Scientist: A tryptophan sits on a strand of this site, with charged helices nearby. The target is an archaeal pyridoxamine 5'-phosphate oxidase N-terminal domain-containing protein: MMPIGVKELFENSKLVSLGTADRDGNPNVVPIFWKKILDEDRIILLDNFMRATKENILQNKKVCLSFWDPDTEEAYKIKGDAIYHSKGPVYERGREFMLKKKNKSPRGVVEVIVTEIYTIKPGPDAGKRIA

The starting nanobody, numbered sequentially, is: QVQLVESGGGLVQTGDSLRLSCAASGRTDWISLMGWFRQAPGKERELVAAIYRYGGTTYYADFAKGRFTISRDNAKNMLYLRMSSLKPEDTAVYYCAADLMAGIEELIRDPDYWGQGTQVTVSS

The predicted pose of the binder on its target:
Amino acid sequence: MMPIGVKELFENSKLVSLGTADRDGNPNVVPIFWKKILDEDRIILLDNFMRATKENILQNKKVCLSFWDPDTEEAYKIKGDAIYHSKGPVYERGREFMLKKKNKSPRGVVEVIVTEIYTIKPGPDAGKRIA
Amino acid sequence: QVQLVESGGGLVQTGDSLRLSCAASGRTDWISLMGWFRQAPGKERELVAAIYRYGGTTYYADFAKGRFTISRDNAKNMLYLRMSSLKPEDTAVYYCAADLMAGIEELIRDPDYWGQGTQVTVSS
């Protein structure tokens, strides 16, 4: 279950960084603006322009999200397993959101099943697992 | 897909208190930011206060600070505005609004959903 502070910072951040890697471990990082918490264990990220990110997810489901508040220095890292959807119920949830905001359908929706959460706030607890 | 219904408006006197309520229904689980706006006759609609879904963070317009309190009950899908020390210049139609994004600027510019409004009239 995501702690309330993680949910708050994730939702309130304008963007989050998404890390992926291909089968050989070649990393890729992109900013994600279109994102929502689906429930206690799932996040969706909307794909409008993904290329390497999508290819990586299809080869390697492991992903990492990072976000922080420069004013409070609260910072988190979320690890999860990603599933790419171009149709179906999860896709339609993301499409509904994008249609309301921008009157456009996303190319796809990345579902992230959260597996680990870490604080990365500077200080003695940096890097500790909190969920 | 989201409906917002305000209640609690009415005629009150200068110095009185009043609590407005907004009931949200439909697909409310994705609403990140809710707020109250008001529109006085001949004036543009203006933000009164807003509140985030998580953490209880609030924003108030300058005229509302110290007199108005916004609150939110996510379990009941309710938004409230407690107004105290009311003045004739607070006379307006008060609107509930909601946005799927957490940006205050987006709420101010173009909220995703509006209620129909409730009239508050403050007499001398």
């Amino acid at each position: 279950m995501m702690p309330i502070g993680v949910k708050e910072l994730f939702e309130n951040s304008k963007l989050v960084s998404l890390g992926t890697a291909d089968r050989d471990g070649n990393p890729n990082v992109v900013p994600i603006f279109w994102k929502k918490i689906l429930d206690e264990d799932r996040i969706i990220l909307l794909d409008n322009f993904m290329r390497a990110t999508k290819e990586n997810i299809l080869q390697n489901k492991k992903v990492c999200l990072s976000f922080w508040d420069p004013d409070t220095e609260e910072a988190y890292k979320i690890k999860g397993d990603a599933i790419y959807h171009s149709k179906g119920p999860v896709y339609e949830r993301g499409r509904e959101f994008m249609l309301k905001k921008k009157n456009k359908s996303p190319r796809g929706v990345v579902e992230v099943i959260v597996t680990e959460i870490y604080t990365i706030k500077p200080g003695p607890d940096a890097g500790k697992r909190i969920a | 897909q989201v409906q917002l219904v305000e209640s609690g408006g009415g005629l009150v006197q200068t110095g009185d208190s009043l609590r407005l309520s907004c009931a949200a229904s439909g697909r409310t689980d994705w609403i990140s930011l809710m707020g109250w706006f008001r529109q006085a006759p001949g004036k543009e609609r203006e933000l009164v206060a807003a509140i985030y879904r998580y953490g209880g963070t609030t924003y108030y317009a300058d005229f509302a600070k110290g007199r108005f309190t916004i609150s939110r009950d996510n379990a009941k899908n309710m938004l409230y505005l407690r107004m105290s020390s009311l003045k004739p210049e607070d006379t307006a139609v008060y609107y509930c609004a909601a946005d799927l994004m957490a940006g205050i600027e987006e709420l101010i510019r173009d909220p995703d959903y509006w209620g129909q409004g409730t009239q508050v009239t403050v007499s001398s």

Colleague: That is the target's Trp34, which meets the binder's Met101. All structures and outcomes here are computed, with nothing measured in a lab.

Scientist: The first trial is Y54N+Y113F. Tyr54 in CDR2 lies against the target's Ile4, Lys7, Glu8, Glu11 and Ile37, and Tyr113 in CDR3 against its Lys100. True or false: this variant would outperform the start.

Colleague: False, it is predicted to bind far worse, with no reliable placement. Losing the broad ring at 54 may be responsible, but the mutations aren't separated.

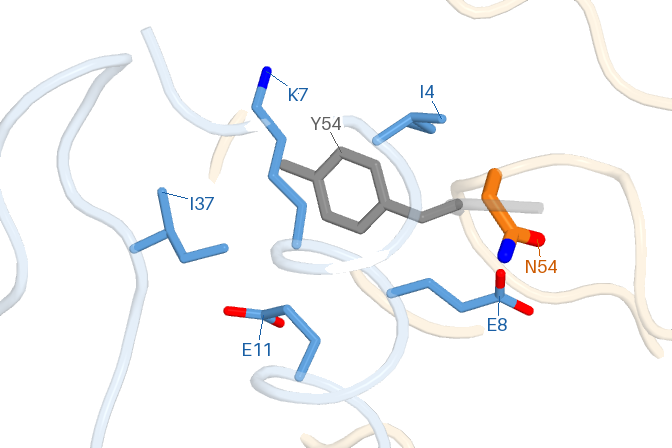
Y54N overlaid on the earlier pose near Ile4, Glu8 and Ile37, with the old side chain gray, the new orange and target residues blue. These views use one predicted model apiece and draw its polar contacts as dashes; some don't hold up in repeat predictions, and the text doesn't count them.

Scientist: In CDR3, Ala102 grazes the target's Glu11 and Asn12, while Asp112 salt-bridges its Lys101 and makes a backbone hydrogen bond with its Lys100. Does A102S+D112E give better affinity?

Colleague: No, predicted affinity is much poorer, and the pose is uncertain. Glutamate keeps the charge, so its extra length or serine's hydroxyl may fit badly.

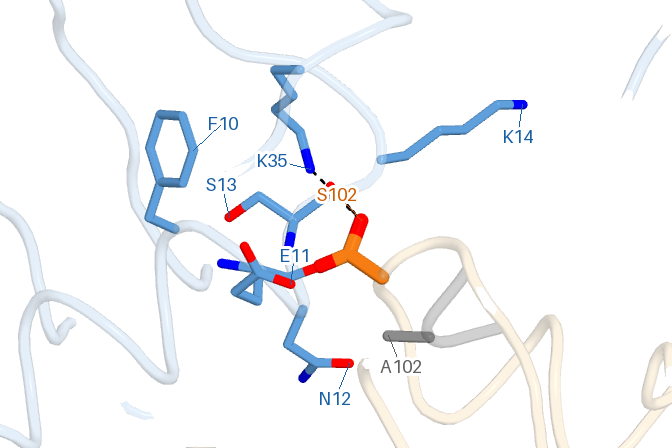
A102S beside the target's Glu11 and Asn12.

Scientist: Gly103 in CDR3 has no consistent target contact. Is the interaction likely to be reinforced by G103R?

Colleague: Yes, likely reinforced, so this becomes the best design so far. The arginine lands near the target's Lys35, another positive charge, which leaves the gain unexplained.

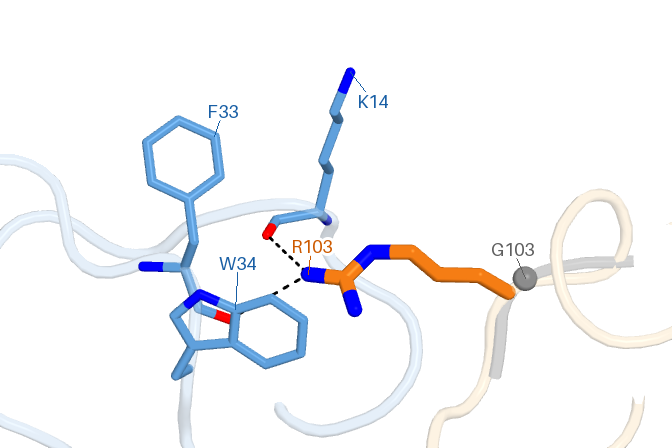
G103R with the target's Lys14, Phe33 and Trp34.

Scientist: Trp30 in CDR1 rests on the target's Lys36, Ile44, Arg93 and Phe97, and Gly55 in CDR2 brushes its Ile4 and Glu8. What happens with W30F+G55R?

Colleague: Predicted binding improves, and both carry forward. Phe30 keeps those contacts, including a backbone hydrogen bond to the target's Lys36, and adds its Leu38. Arg55 leans on the target's Glu8 and salt-bridges its Glu74. A snugger ring or the complementary charge could explain it.

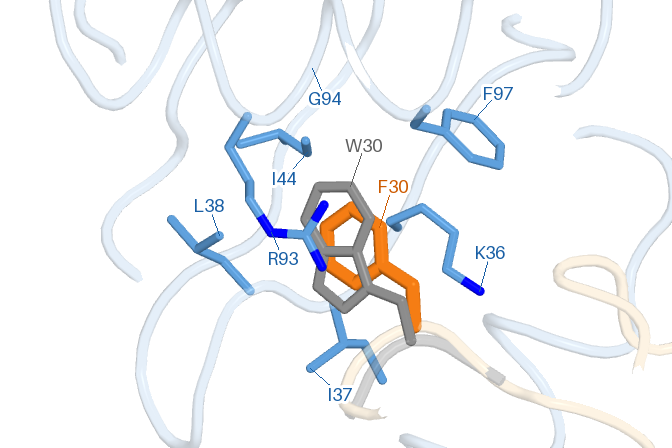
W30F among the target's Lys36, Leu38, Ile44, Arg93 and Phe97.

Scientist: Arg53 in CDR2 makes no lasting target contact. Would you keep R53K or drop it?

Colleague: Either way; predicted binding hardly shifts, so Arg53 stays. Lysine also makes no steady contact, although Arg55 gains a salt bridge to the target's Glu8.

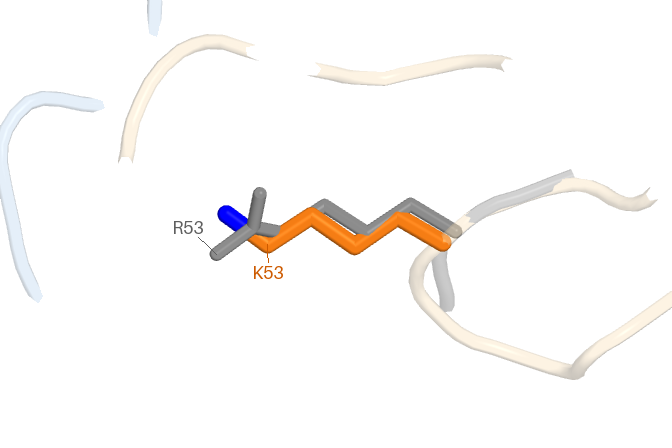
R53K, with no target residue close enough to draw.

Scientist: Y54D replaces the ring spanning the target's Ile4, Lys7, Glu8, Glu11 and Ile37. True or false: it would outperform the best design so far.

Colleague: False, it is expected to fall far short. Asp54 reaches only the target's Ile4, and the binder's Ser32 loses its hydrogen bond to the target's Glu11. Aspartate probably covers too little surface and is repelled by the glutamates.

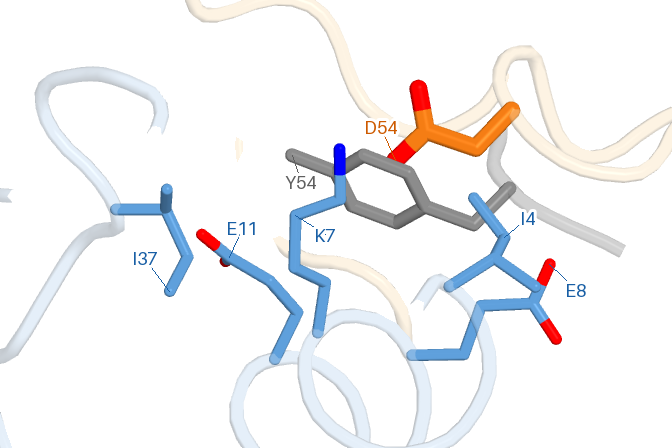
Y54D near the target's Ile4, Glu8, Glu11 and Ile37.

Scientist: Tyr52 in CDR2 touches the target's Asn12, and Ala102 now presses on its Glu11 and Asn12. Does Y52T+A102G give better affinity?

Colleague: Yes, better predicted affinity, and both are kept. Thr52 hydrogen-bonds to the target's Glu8, and Gly102 bonds backbone to backbone with its Glu11. Tyr54 gains a backbone hydrogen bond with that same Glu8 but leaves the target's Ile4. Smaller residues may let the loops settle closer, though neither mutation is isolated.

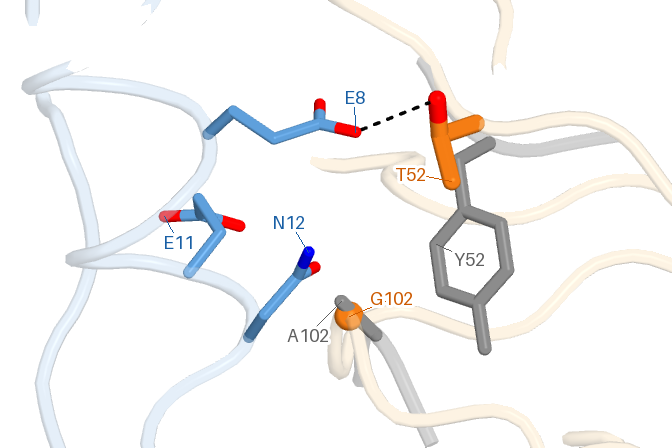
Y52T+A102G beside the target's Glu8, Glu11 and Asn12.

Scientist: Tyr54 and Arg55 both grip the target's Glu8, and Arg55 pairs with its Glu74. Is the interaction likely to be reinforced by Y54G+R55W?

Colleague: No, likely undermined severely, with no dependable pose. A ring one position along apparently cannot make up for losing both tyrosine and the positive charge.

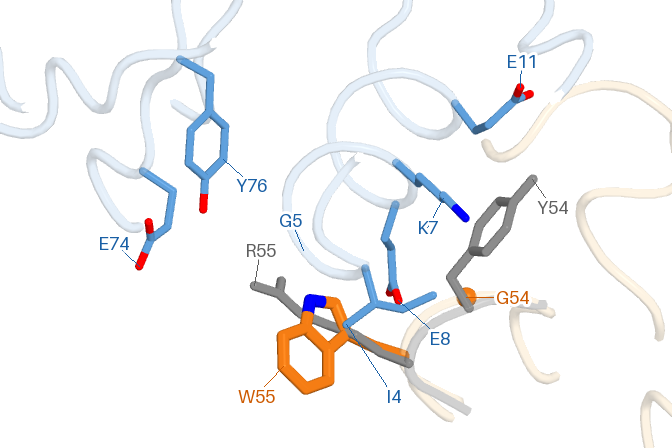
Y54G+R55W near the target's Glu8, Glu11 and Glu74.

Scientist: Ser32 in CDR1 hydrogen-bonds to the target's Glu11, and Asp99 in CDR3 salt-bridges its Lys101. What happens with S32N+D99Y?

Colleague: Predicted binding gets much weaker, and no convincing complex emerges. Tyrosine cannot form that salt bridge, and asparagine may crowd serine's spot.

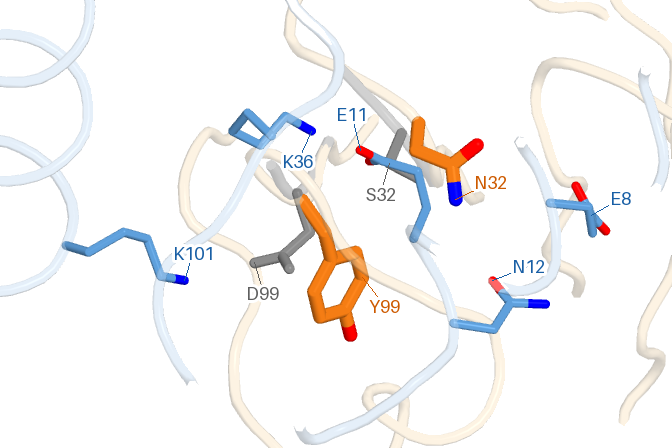
S32N+D99Y overlaid on the earlier pose near the target's Glu11, Lys36 and Lys101.

Scientist: In CDR1, Arg27 rests on the target's Arg93 and salt-bridges its Glu96, while Asp29 pairs with that Arg93. Would you keep R27S+D29Q?

Colleague: Drop it; predicted binding suffers badly. Ser27 hydrogen-bonds to the target's Glu96, and Gln29 only skims its Arg93. Neutral groups seem poor substitutes for the two charge pairs.

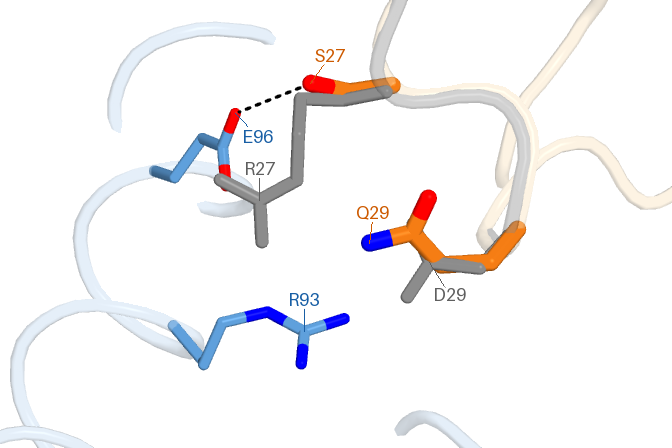
R27S+D29Q facing the target's Arg93 and Glu96.

Scientist: Y54A+D112N changes the ring on the target's Lys7, Glu8, Glu11 and Ile37, and the acid at its Lys100 and Lys101. True or false: it would outperform the best design so far.

Colleague: False, it is predicted to do far worse and finds no trustworthy pose. Lost packing, lost charge or both could be the cause.

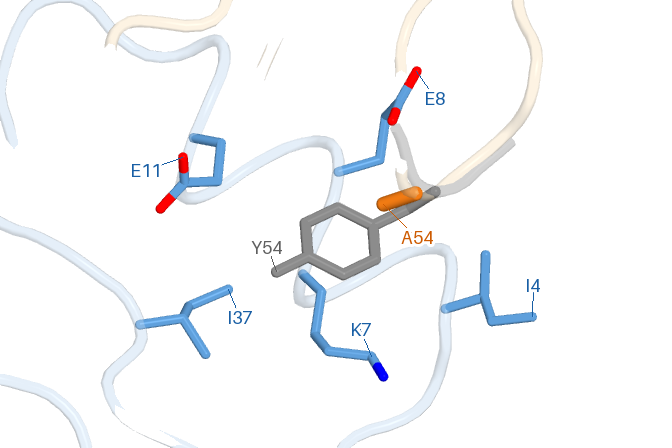
Y54A overlaid on the earlier pose near the target's Lys7, Glu8, Glu11 and Ile37.

Scientist: Ser32 bonds to the target's Glu11, and Leu100 in CDR3 nestles against its Phe97, Lys100 and Lys101. Does S32N+L100N give better affinity?

Colleague: No, poorer predicted affinity. Asn32 loses the hydrogen bond. Asn100 keeps the target's Phe97 and a backbone bond to its Lys36, but leaves the other two lysines. Leucine probably suits their hydrocarbon stems better, though either mutation could matter.

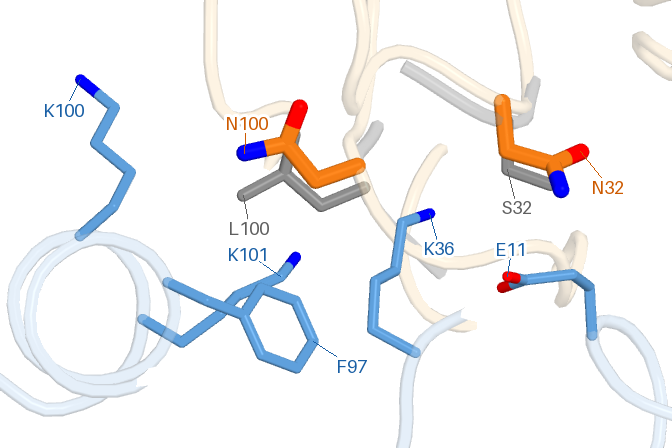
S32N+L100N near the target's Glu11, Phe97, Lys100 and Lys101.

Scientist: Phe30 sits among the target's Lys36, Leu38, Ile44, Arg93 and Phe97, and Ser32 holds its Glu11. Is the interaction likely to be reinforced by F30I+S32G?

Colleague: No, likely undermined heavily. Ile30 moves to the target's Glu92 and Arg93, Gly32 scarcely reaches that arginine, and Met101 leaves the target's Trp34. The binder seems to slip without the ring and hydroxyl.

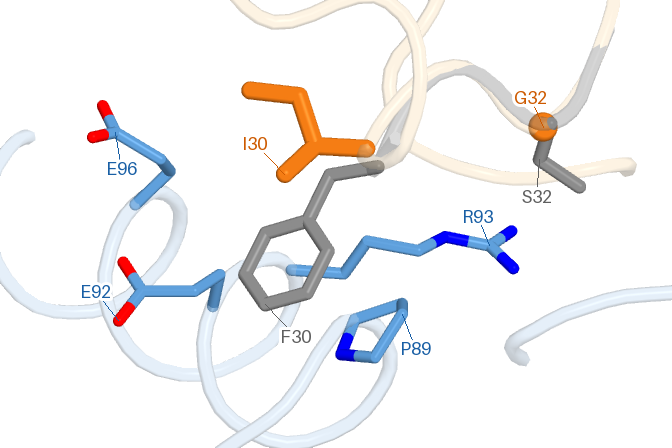
F30I+S32G near the target's Glu92 and Arg93, with the old binder overlaid on the new pose.

Scientist: Thr52 hydrogen-bonds to the target's Glu8, and Asp99 pairs with its Lys101. What happens with T52E+D99I?

Colleague: Predicted binding weakens sharply, with no credible pose. Plausibly Glu52 repels the target's Glu8, while isoleucine gives up a salt bridge.

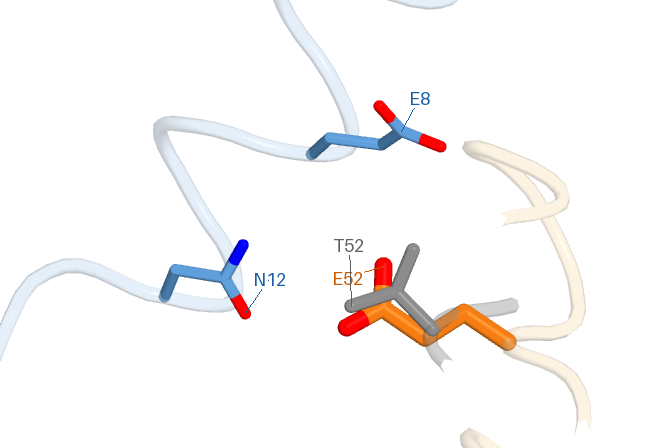
T52E beside the target's Glu8 and Asn12.

Scientist: Asp112 has a backbone bond with the target's Lys100 and a salt bridge to its Lys101. Would you keep D112N alone?

Colleague: Drop it; predicted binding suffers greatly. Asn112 makes only glancing contact with those lysines, and a new salt bridge from the binder's Glu106 to the target's Lys101 doesn't compensate. Asparagine is nearly the same shape, so the charge probably matters.

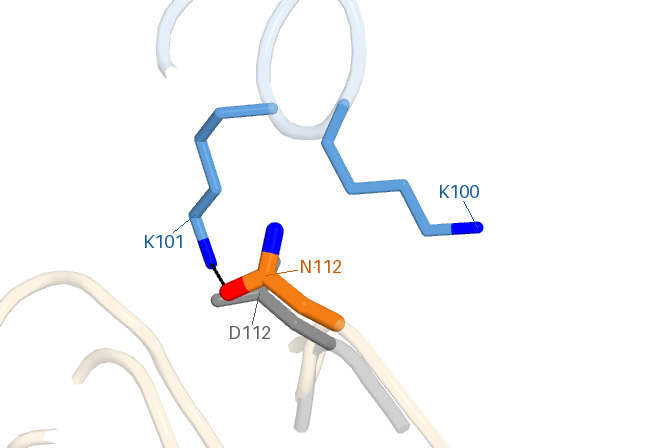
D112N beside the target's Lys100 and Lys101.

Scientist: Which design comes out best, and what does this target want?

Colleague: The best carries W30F+Y52T+G55R+A102G+G103R, has a confidently modelled interface and is predicted to bind far better than the start: QVQLVESGGGLVQTGDSLRLSCAASGRTDFISLMGWFRQAPGKERELVAAITRYRGTTYYADFAKGRFTISRDNAKNMLYLRMSSLKPEDTAVYYCAADLMGRIEELIRDPDYWGQGTQVTVSS

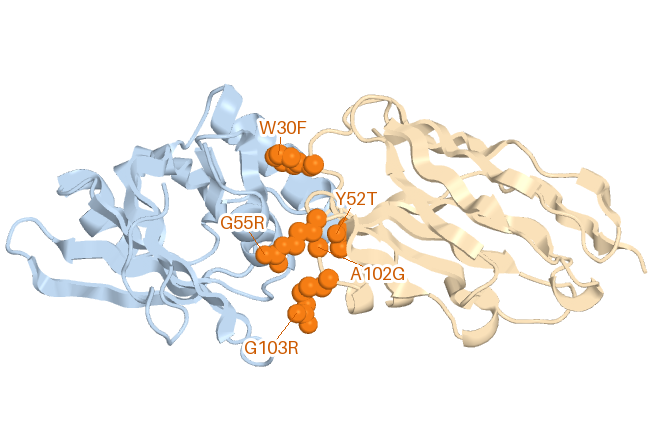
The final complex, with the target pale blue, the binder pale orange and changed side chains as orange spheres.

Colleague: Single mutations give the clearest lessons. The predictions favor tyrosine at binder position 54, across the target's Glu8 helix, aspartate at 112 for its Lys101, and arginine at 103, which ends up against its Asn12 and Lys14.

Paired mutations suggest an aromatic ring at 30 and leucine at 100 around the target's Phe97, small residues at 32, 52 and 102, with hydroxyls on the first two, and arginine at 55 for its Glu74. They also favor keeping the binder's Arg27, Asp29 and Asp99 opposite the target's Glu96, Arg93 and Lys101. The predictions argue against shrinking Tyr54, neutralizing those charge pairs or placing acids beside the target's Glu8 and Glu11.